Scientist: The target is a co-chaperone DjlA N-terminal domain-containing protein from Planctomycetota: MADFPEPADERGDSAESCSDVPDGAAVFPLIPDELGIHPLLLAVIHAVVFFDGSDVEVINDAAANEALNYFATYLQRLRGPDLMRIREDMDCLIAFGKQEGWPKEEMQFLQGFLKEFGVGQGKVQQDVL

The starting antibody Fv, numbered sequentially along each chain, is: VH: EVQLVQSGRGLVRPGGSLRLSCAASGFTFDEYGMSWVRQGPGMGLEWVSTIRDKGEKTYYVDSVKGRFTISRDNSKDTLFLHMTSLRAEDTAVYYCAKLDKRFNSPSYIGSWGQGTLVTVSS VL: DIVMTQSPSTLSASVGDRVTITCRASQSIGRNLAWYQQKPGKAPKLLMYKASYLETGVPSRFSGSGSGTEFTLTISSLQTDDFATYYCQKEKSYPWTFGPGTKVEIK

Colleague: All structures and outcomes here are computed predictions, untested by experiment.

Scientist: Using H: and L: for the heavy and light chains, and no prefix for the target, is H:R52->L/H:R102->H/L:L54->F/L:S93->V a good or bad idea for binding?

Colleague: A bad idea; predicted binding drops. H:L52 loses the salt bridge to D55, and H:H102 reduces the one with D52 to a hydrogen bond and packing. Both light-chain positions keep their contacts, so the lost charge pairs are the likelier cause. The starting design remains our template, the best so far.

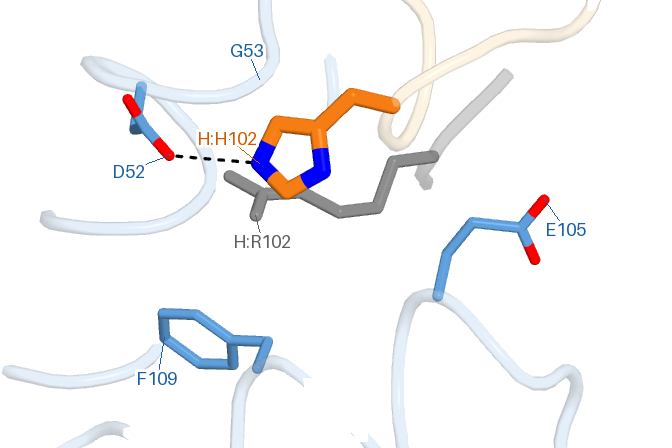
H:R102->H is shown near D52 and E105, with the old side chain gray, the new one orange and target residues blue. Here and below, any dashes link polar atoms that lie close in one sampled model; a bond that most other predictions lack is treated as absent in the text.

Scientist: Characterise the effect of H:R52->K/H:N104->S.

Colleague: Favourable: predicted binding improves, and this candidate becomes the template. Lysine preserves the D55 salt bridge. In CDR-H3, H:N104 only grazes the target, whereas H:S104 nestles against G24 and A26 and hydrogen-bonds to the backbones of A25 and G53. Serine may fit these loops better, though neither substitution is tested alone.

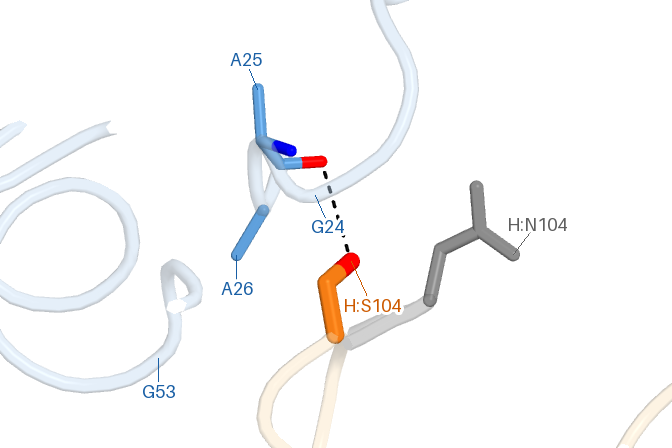
H:N104->S is shown with G24, A25, A26 and G53.

Scientist: Would H:K52->Y/H:K57->A/H:R102->Q/L:K92->H count as affinity-maturing?

Colleague: No, it sharply erodes predicted affinity. H:Y52 and H:Q102 still form hydrogen bonds, but the salt bridges to D55 and D52 disappear. H:A57 hardly reaches E57, and L:H92 loses lysine's bond to the D52 backbone. Removing four positive charges probably suits this acidic surface poorly.

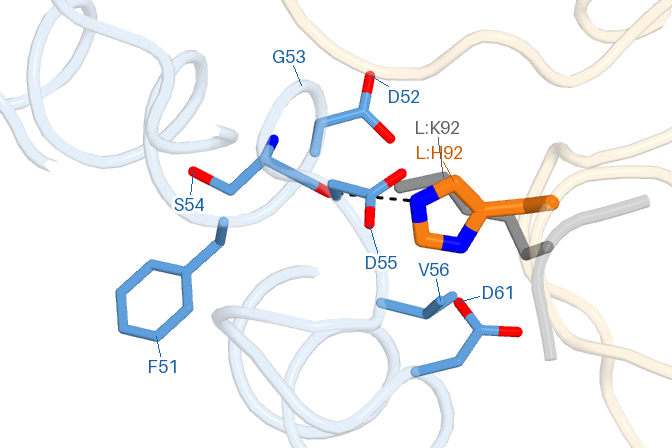
L:K92->H is shown with D52, S54, V56 and D61.

Scientist: Is H:K52->E/L:G30->Y/L:Y53->E/L:K92->T a good or bad idea?

Colleague: A bad one; predicted binding falls steeply. The candidate has no reliable placement, so its contacts are unknown. In the template, H:K52 pairs with D55 and L:Y53 bonds to E116, so glutamates there could be repelled.

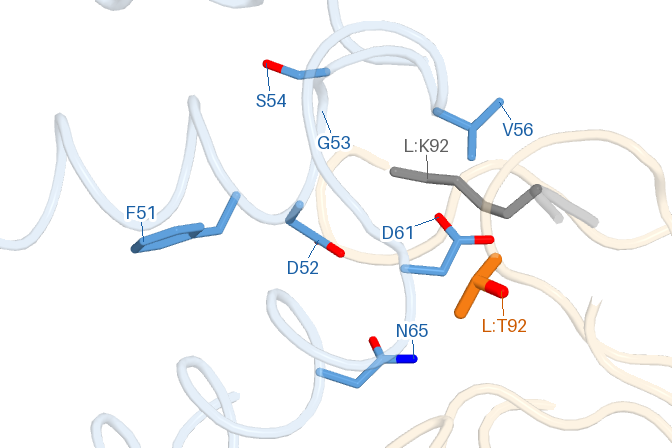
L:K92->T is shown near D52, S54, V56 and D61.

Scientist: How would you characterise H:S104->W/L:I29->Y/L:R31->Y/L:E91->R?

Colleague: Very unfavourable: modelled binding suffers greatly, and the pose is too uncertain to read. Tryptophan may crowd the space H:S104 occupies between A26 and G53, and tyrosine cannot reproduce the salt bridge from L:R31 to E116.

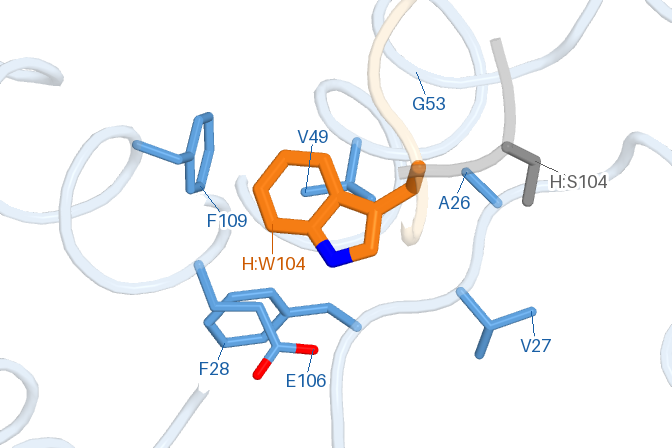
H:S104->W is laid onto the earlier design's pose near A26, F28, V49 and G53.

Scientist: Does H:S104->N/L:K92->R mature affinity?

Colleague: No, expected affinity declines. H:N104 touches F109 in place of serine's contacts with G24, A25, A26 and G53, and H:R102 loses its D52 salt bridge. L:R92 adds a bond to the F51 backbone, apparently without compensating.

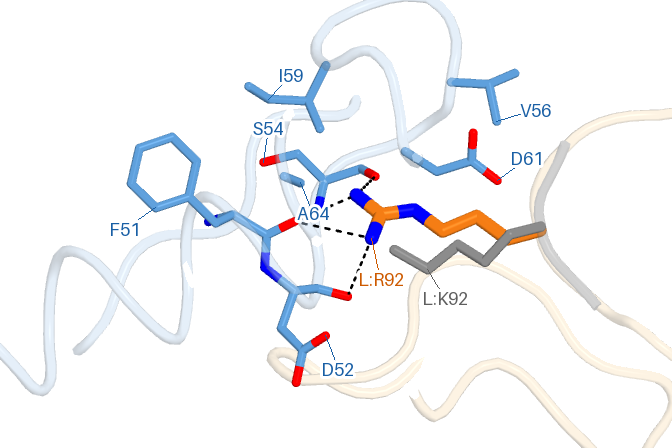
L:K92->R is shown with F51, D52, S54 and D61.

Scientist: L:G30->N alone: good idea or bad?

Colleague: Neither, really. Predicted binding holds steady, and the template keeps glycine. Asparagine turns a glancing CDR-L1 contact with N65 into packing and a hydrogen bond, but L:N32 loses its bond to D61, perhaps cancelling the gain.

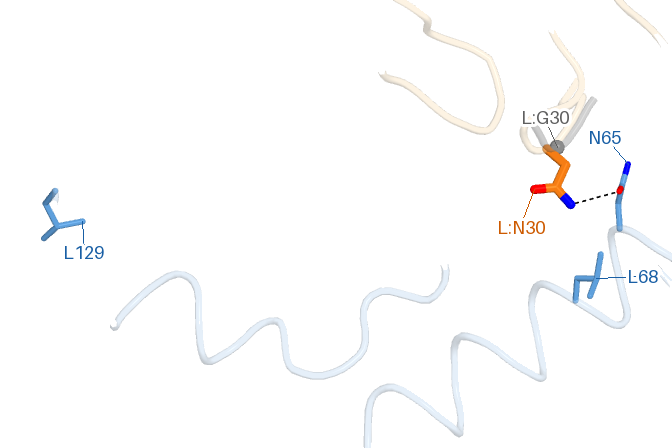
L:G30->N is shown with N65, L68 and L129.

Scientist: Characterise the effect of H:F103->L.

Colleague: Unfavourable: predicted binding suffers. Leucine still meets V49, G53, E106 and F109, but loses phenylalanine's contacts with A26 and E105. This partly hydrophobic site seems to need the ring's larger surface.

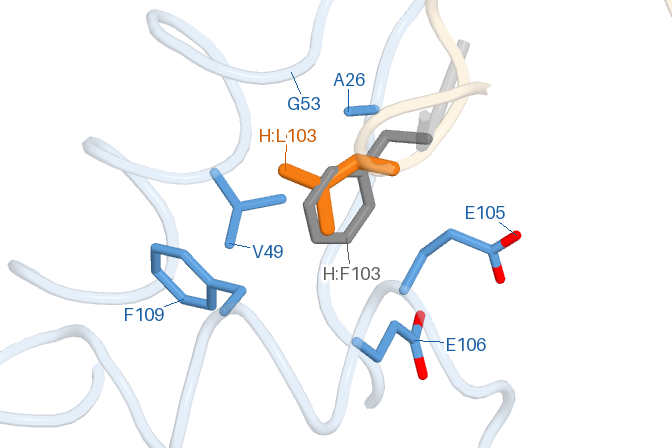
H:F103->L is shown among A26, V49, E105 and F109.

Scientist: Would L:S52->G be affinity-maturing?

Colleague: No, predicted affinity stays flat, so serine is kept. It only brushes E116 in this template, and glycine makes no lasting contact, so there is probably little to lose.

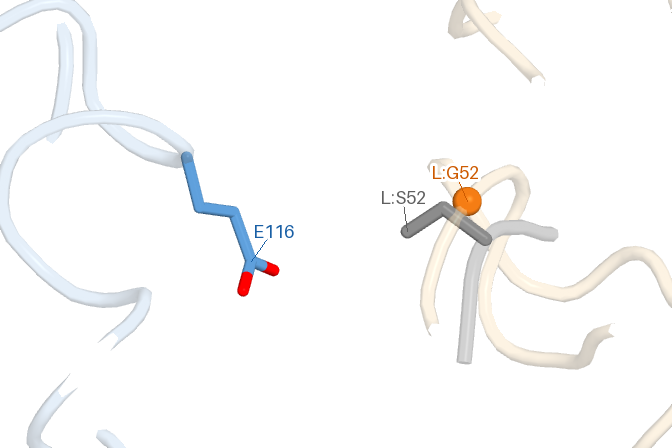
L:S52->G is shown beside E116.

Scientist: Is H:R102->F a good or bad idea?

Colleague: A good idea; predicted affinity rises, making this the template. Arginine's salt bridge with D52 gives way to a ring lying against D52, G53 and F109. L:Y49 gains packing against E105 and Q108, although H:F103 loses its A26 and E105 contacts. This single substitution suggests that covering the patch is worth more than pairing with its charge.

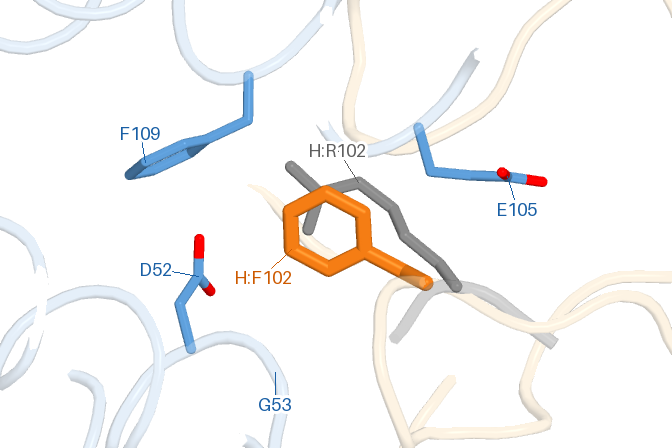
H:R102->F is shown with D52, G53, E105 and F109.

Scientist: What is the effect of H:S104->Q/L:K92->Y?

Colleague: Unfavourable: computed binding weakens. Glutamine keeps the G53 backbone bond but lacks serine's bond to A25. Tyrosine bonds to the backbone of D55 instead of D52 and removes a positive charge near D61. Either substitution could be responsible.

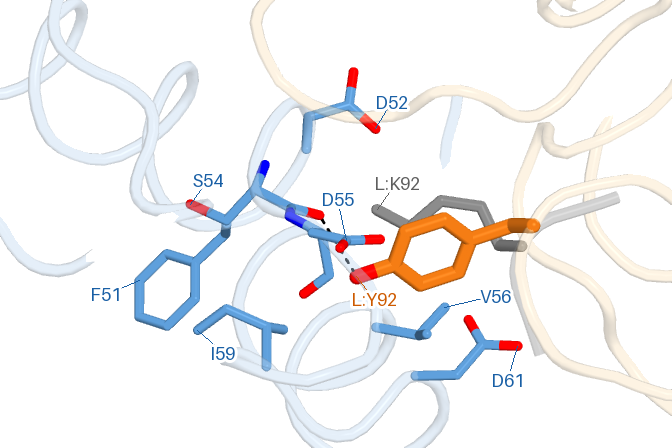
L:K92->Y is shown with D52, S54, D55 and D61.

Scientist: Would H:G33->A/H:S105->A/H:S107->H/L:W96->L be considered affinity-maturing?

Colleague: Yes, it is predicted to mature affinity, and all four enter the template. H:A105 keeps serine's backbone bond to G53 and adds packing against D55. Nearby, L:K92 gains a D61 salt bridge and a bond to the F51 backbone. H:H107 merely skims D52, while the other two positions have no stable target contact before or after. No single substitution can take the credit.

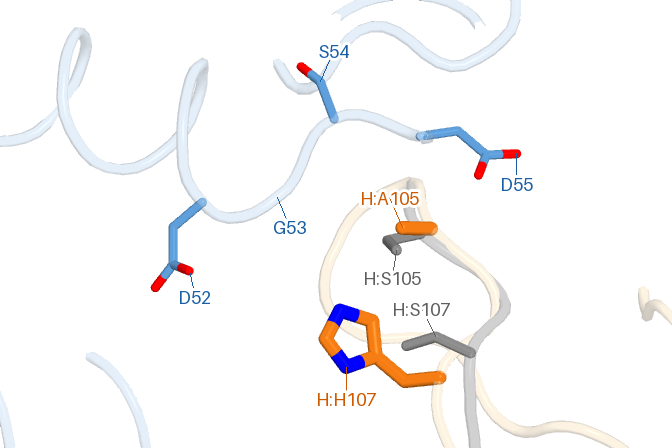
H:S105->A/H:S107->H is shown with D52, G53, S54 and D55.

Scientist: Good idea or bad: L:K50->M/L:Y53->A/L:L54->I/L:T56->G?

Colleague: Bad; predicted binding drops. L:M50 loses the D52 salt bridge, L:A53 reaches Q108 but no longer F109, and L:I54 loses the backbone bond to Q108. L:G56 gives up only a faint contact with K104. Together they appear to loosen CDR-L2's hold on the target helices.

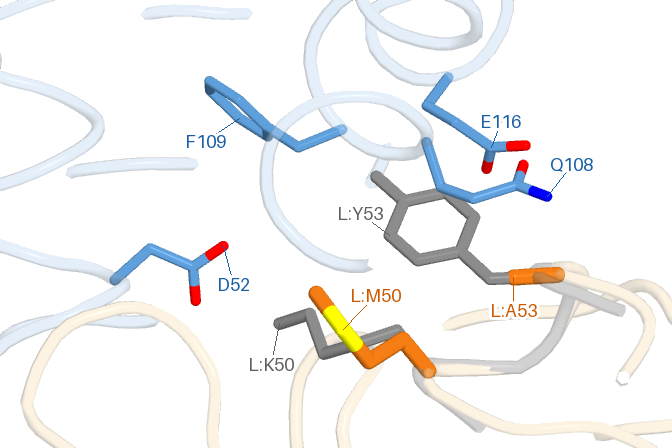
L:K50->M/L:Y53->A is shown with D52, Q108, F109 and E116.

Scientist: Characterise H:F103->I/H:S104->T/L:S52->T/L:K92->R.

Colleague: Strongly unfavourable: predicted binding is far weaker. H:I103 loses E106, and H:T104 bonds to G53 but lets go of G24, A25 and A26. L:T52 keeps the E116 bond and L:R92 the D61 salt bridge, so I suspect the two beta-branched side chains fit CDR-H3 poorly.

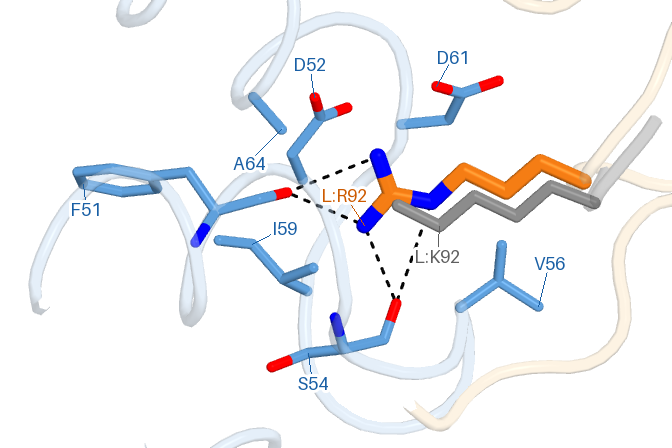
L:K92->R is shown near F51, S54, V56 and D61.

Scientist: Is H:F102->W/L:Y53->L affinity-maturing?

Colleague: No, expected affinity stays about level, and the template stands. Tryptophan hydrogen-bonds to D52 and extends to E105 and Q108, though it leaves G53. Leucine loses tyrosine's contact with F109. Gains and losses may balance.

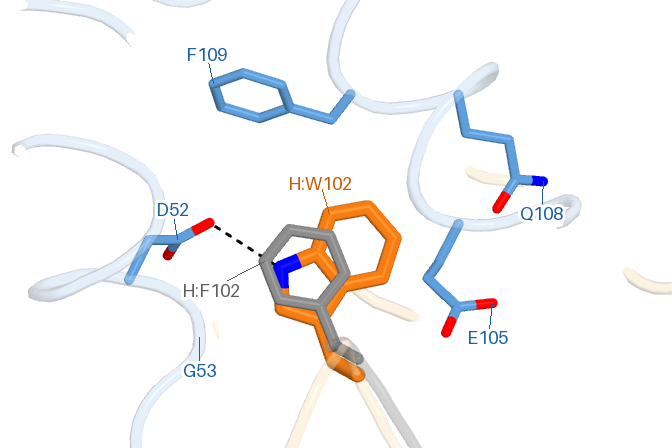
H:F102->W is shown with D52, E105, Q108 and F109.

Scientist: Is H:F103->P/H:S104->T/L:G30->S/L:S93->L a good or bad idea?

Colleague: A bad idea; predicted binding drops sharply, with no trustworthy pose to explain it. Proline removes the ring resting against V49 and F109 and restricts the backbone, which might also disturb the neighbouring bonds to G53.

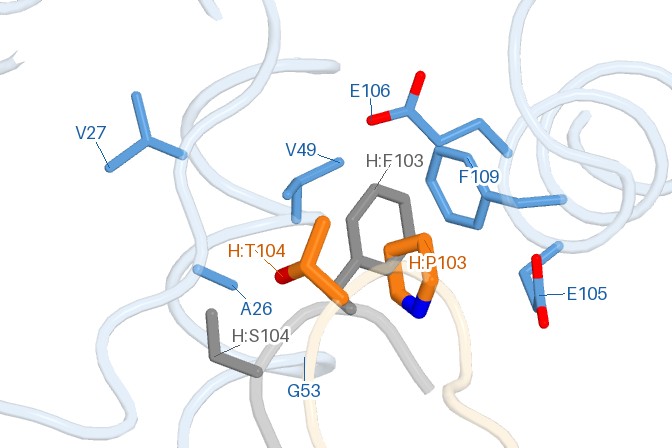
H:F103->P/H:S104->T is shown near A26, V49, G53 and F109.

Scientist: Characterise the effect of H:F102->L/L:K50->T.

Colleague: Very unfavourable: modelled binding suffers heavily. Leucine touches E105 instead of D52, G53 and F109, while threonine loses lysine's salt bridge to D52. Releasing D52 from both chains at once may explain the size of the drop.

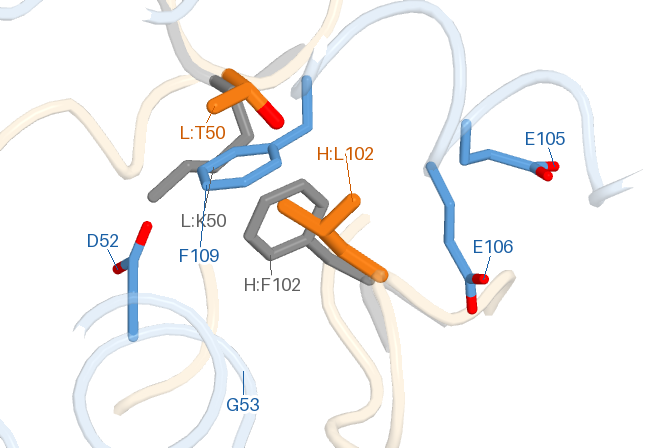
H:F102->L/L:K50->T is shown with D52, G53, E105 and F109.

Scientist: Which candidate is best overall?

Colleague: The one carrying H:G33->A/H:R52->K/H:R102->F/H:N104->S/H:S105->A/H:S107->H/L:W96->L. It is predicted to bind far better than the start, with a confidently modelled interface: VH: EVQLVQSGRGLVRPGGSLRLSCAASGFTFDEYAMSWVRQGPGMGLEWVSTIKDKGEKTYYVDSVKGRFTISRDNSKDTLFLHMTSLRAEDTAVYYCAKLDKFFSAPHYIGSWGQGTLVTVSS VL: DIVMTQSPSTLSASVGDRVTITCRASQSIGRNLAWYQQKPGKAPKLLMYKASYLETGVPSRFSGSGSGTEFTLTISSLQTDDFATYYCQKEKSYPLTFGPGTKVEIK

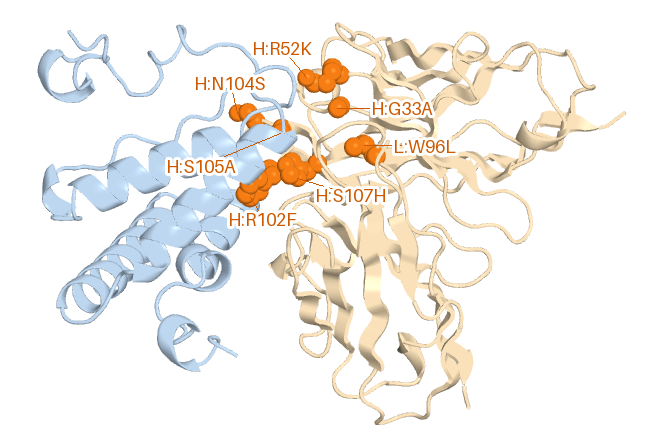
The whole final complex is shown with the target pale blue, the binder pale orange and side chains that differ from the start as orange spheres.

Scientist: So what does this target want from a binder?

Colleague: The predictions favour an aromatic centre in CDR-H3, with H:F102 against D52, G53 and F109, and H:F103 against V49, E106 and F109. Single substitutions support both. Beside them, small residues seem preferred, with H:S104 and H:A105 bonding to the target backbone.

Around that centre, they favour positive charges facing acidic residues: H:K52 with D55, L:K50 with D52, L:K92 with D61 and L:R31 with E116. L:Y49 and L:Y53 add packing around Q108. The evidence for these positions is less direct, coming from contacts and combined substitutions.

They argue against stripping those charges, placing glutamates opposite target acids, replacing H:F103 with an aliphatic residue or enlarging H:S104. An extra hydrogen bond at the edge, as with L:N30, need not improve predicted binding.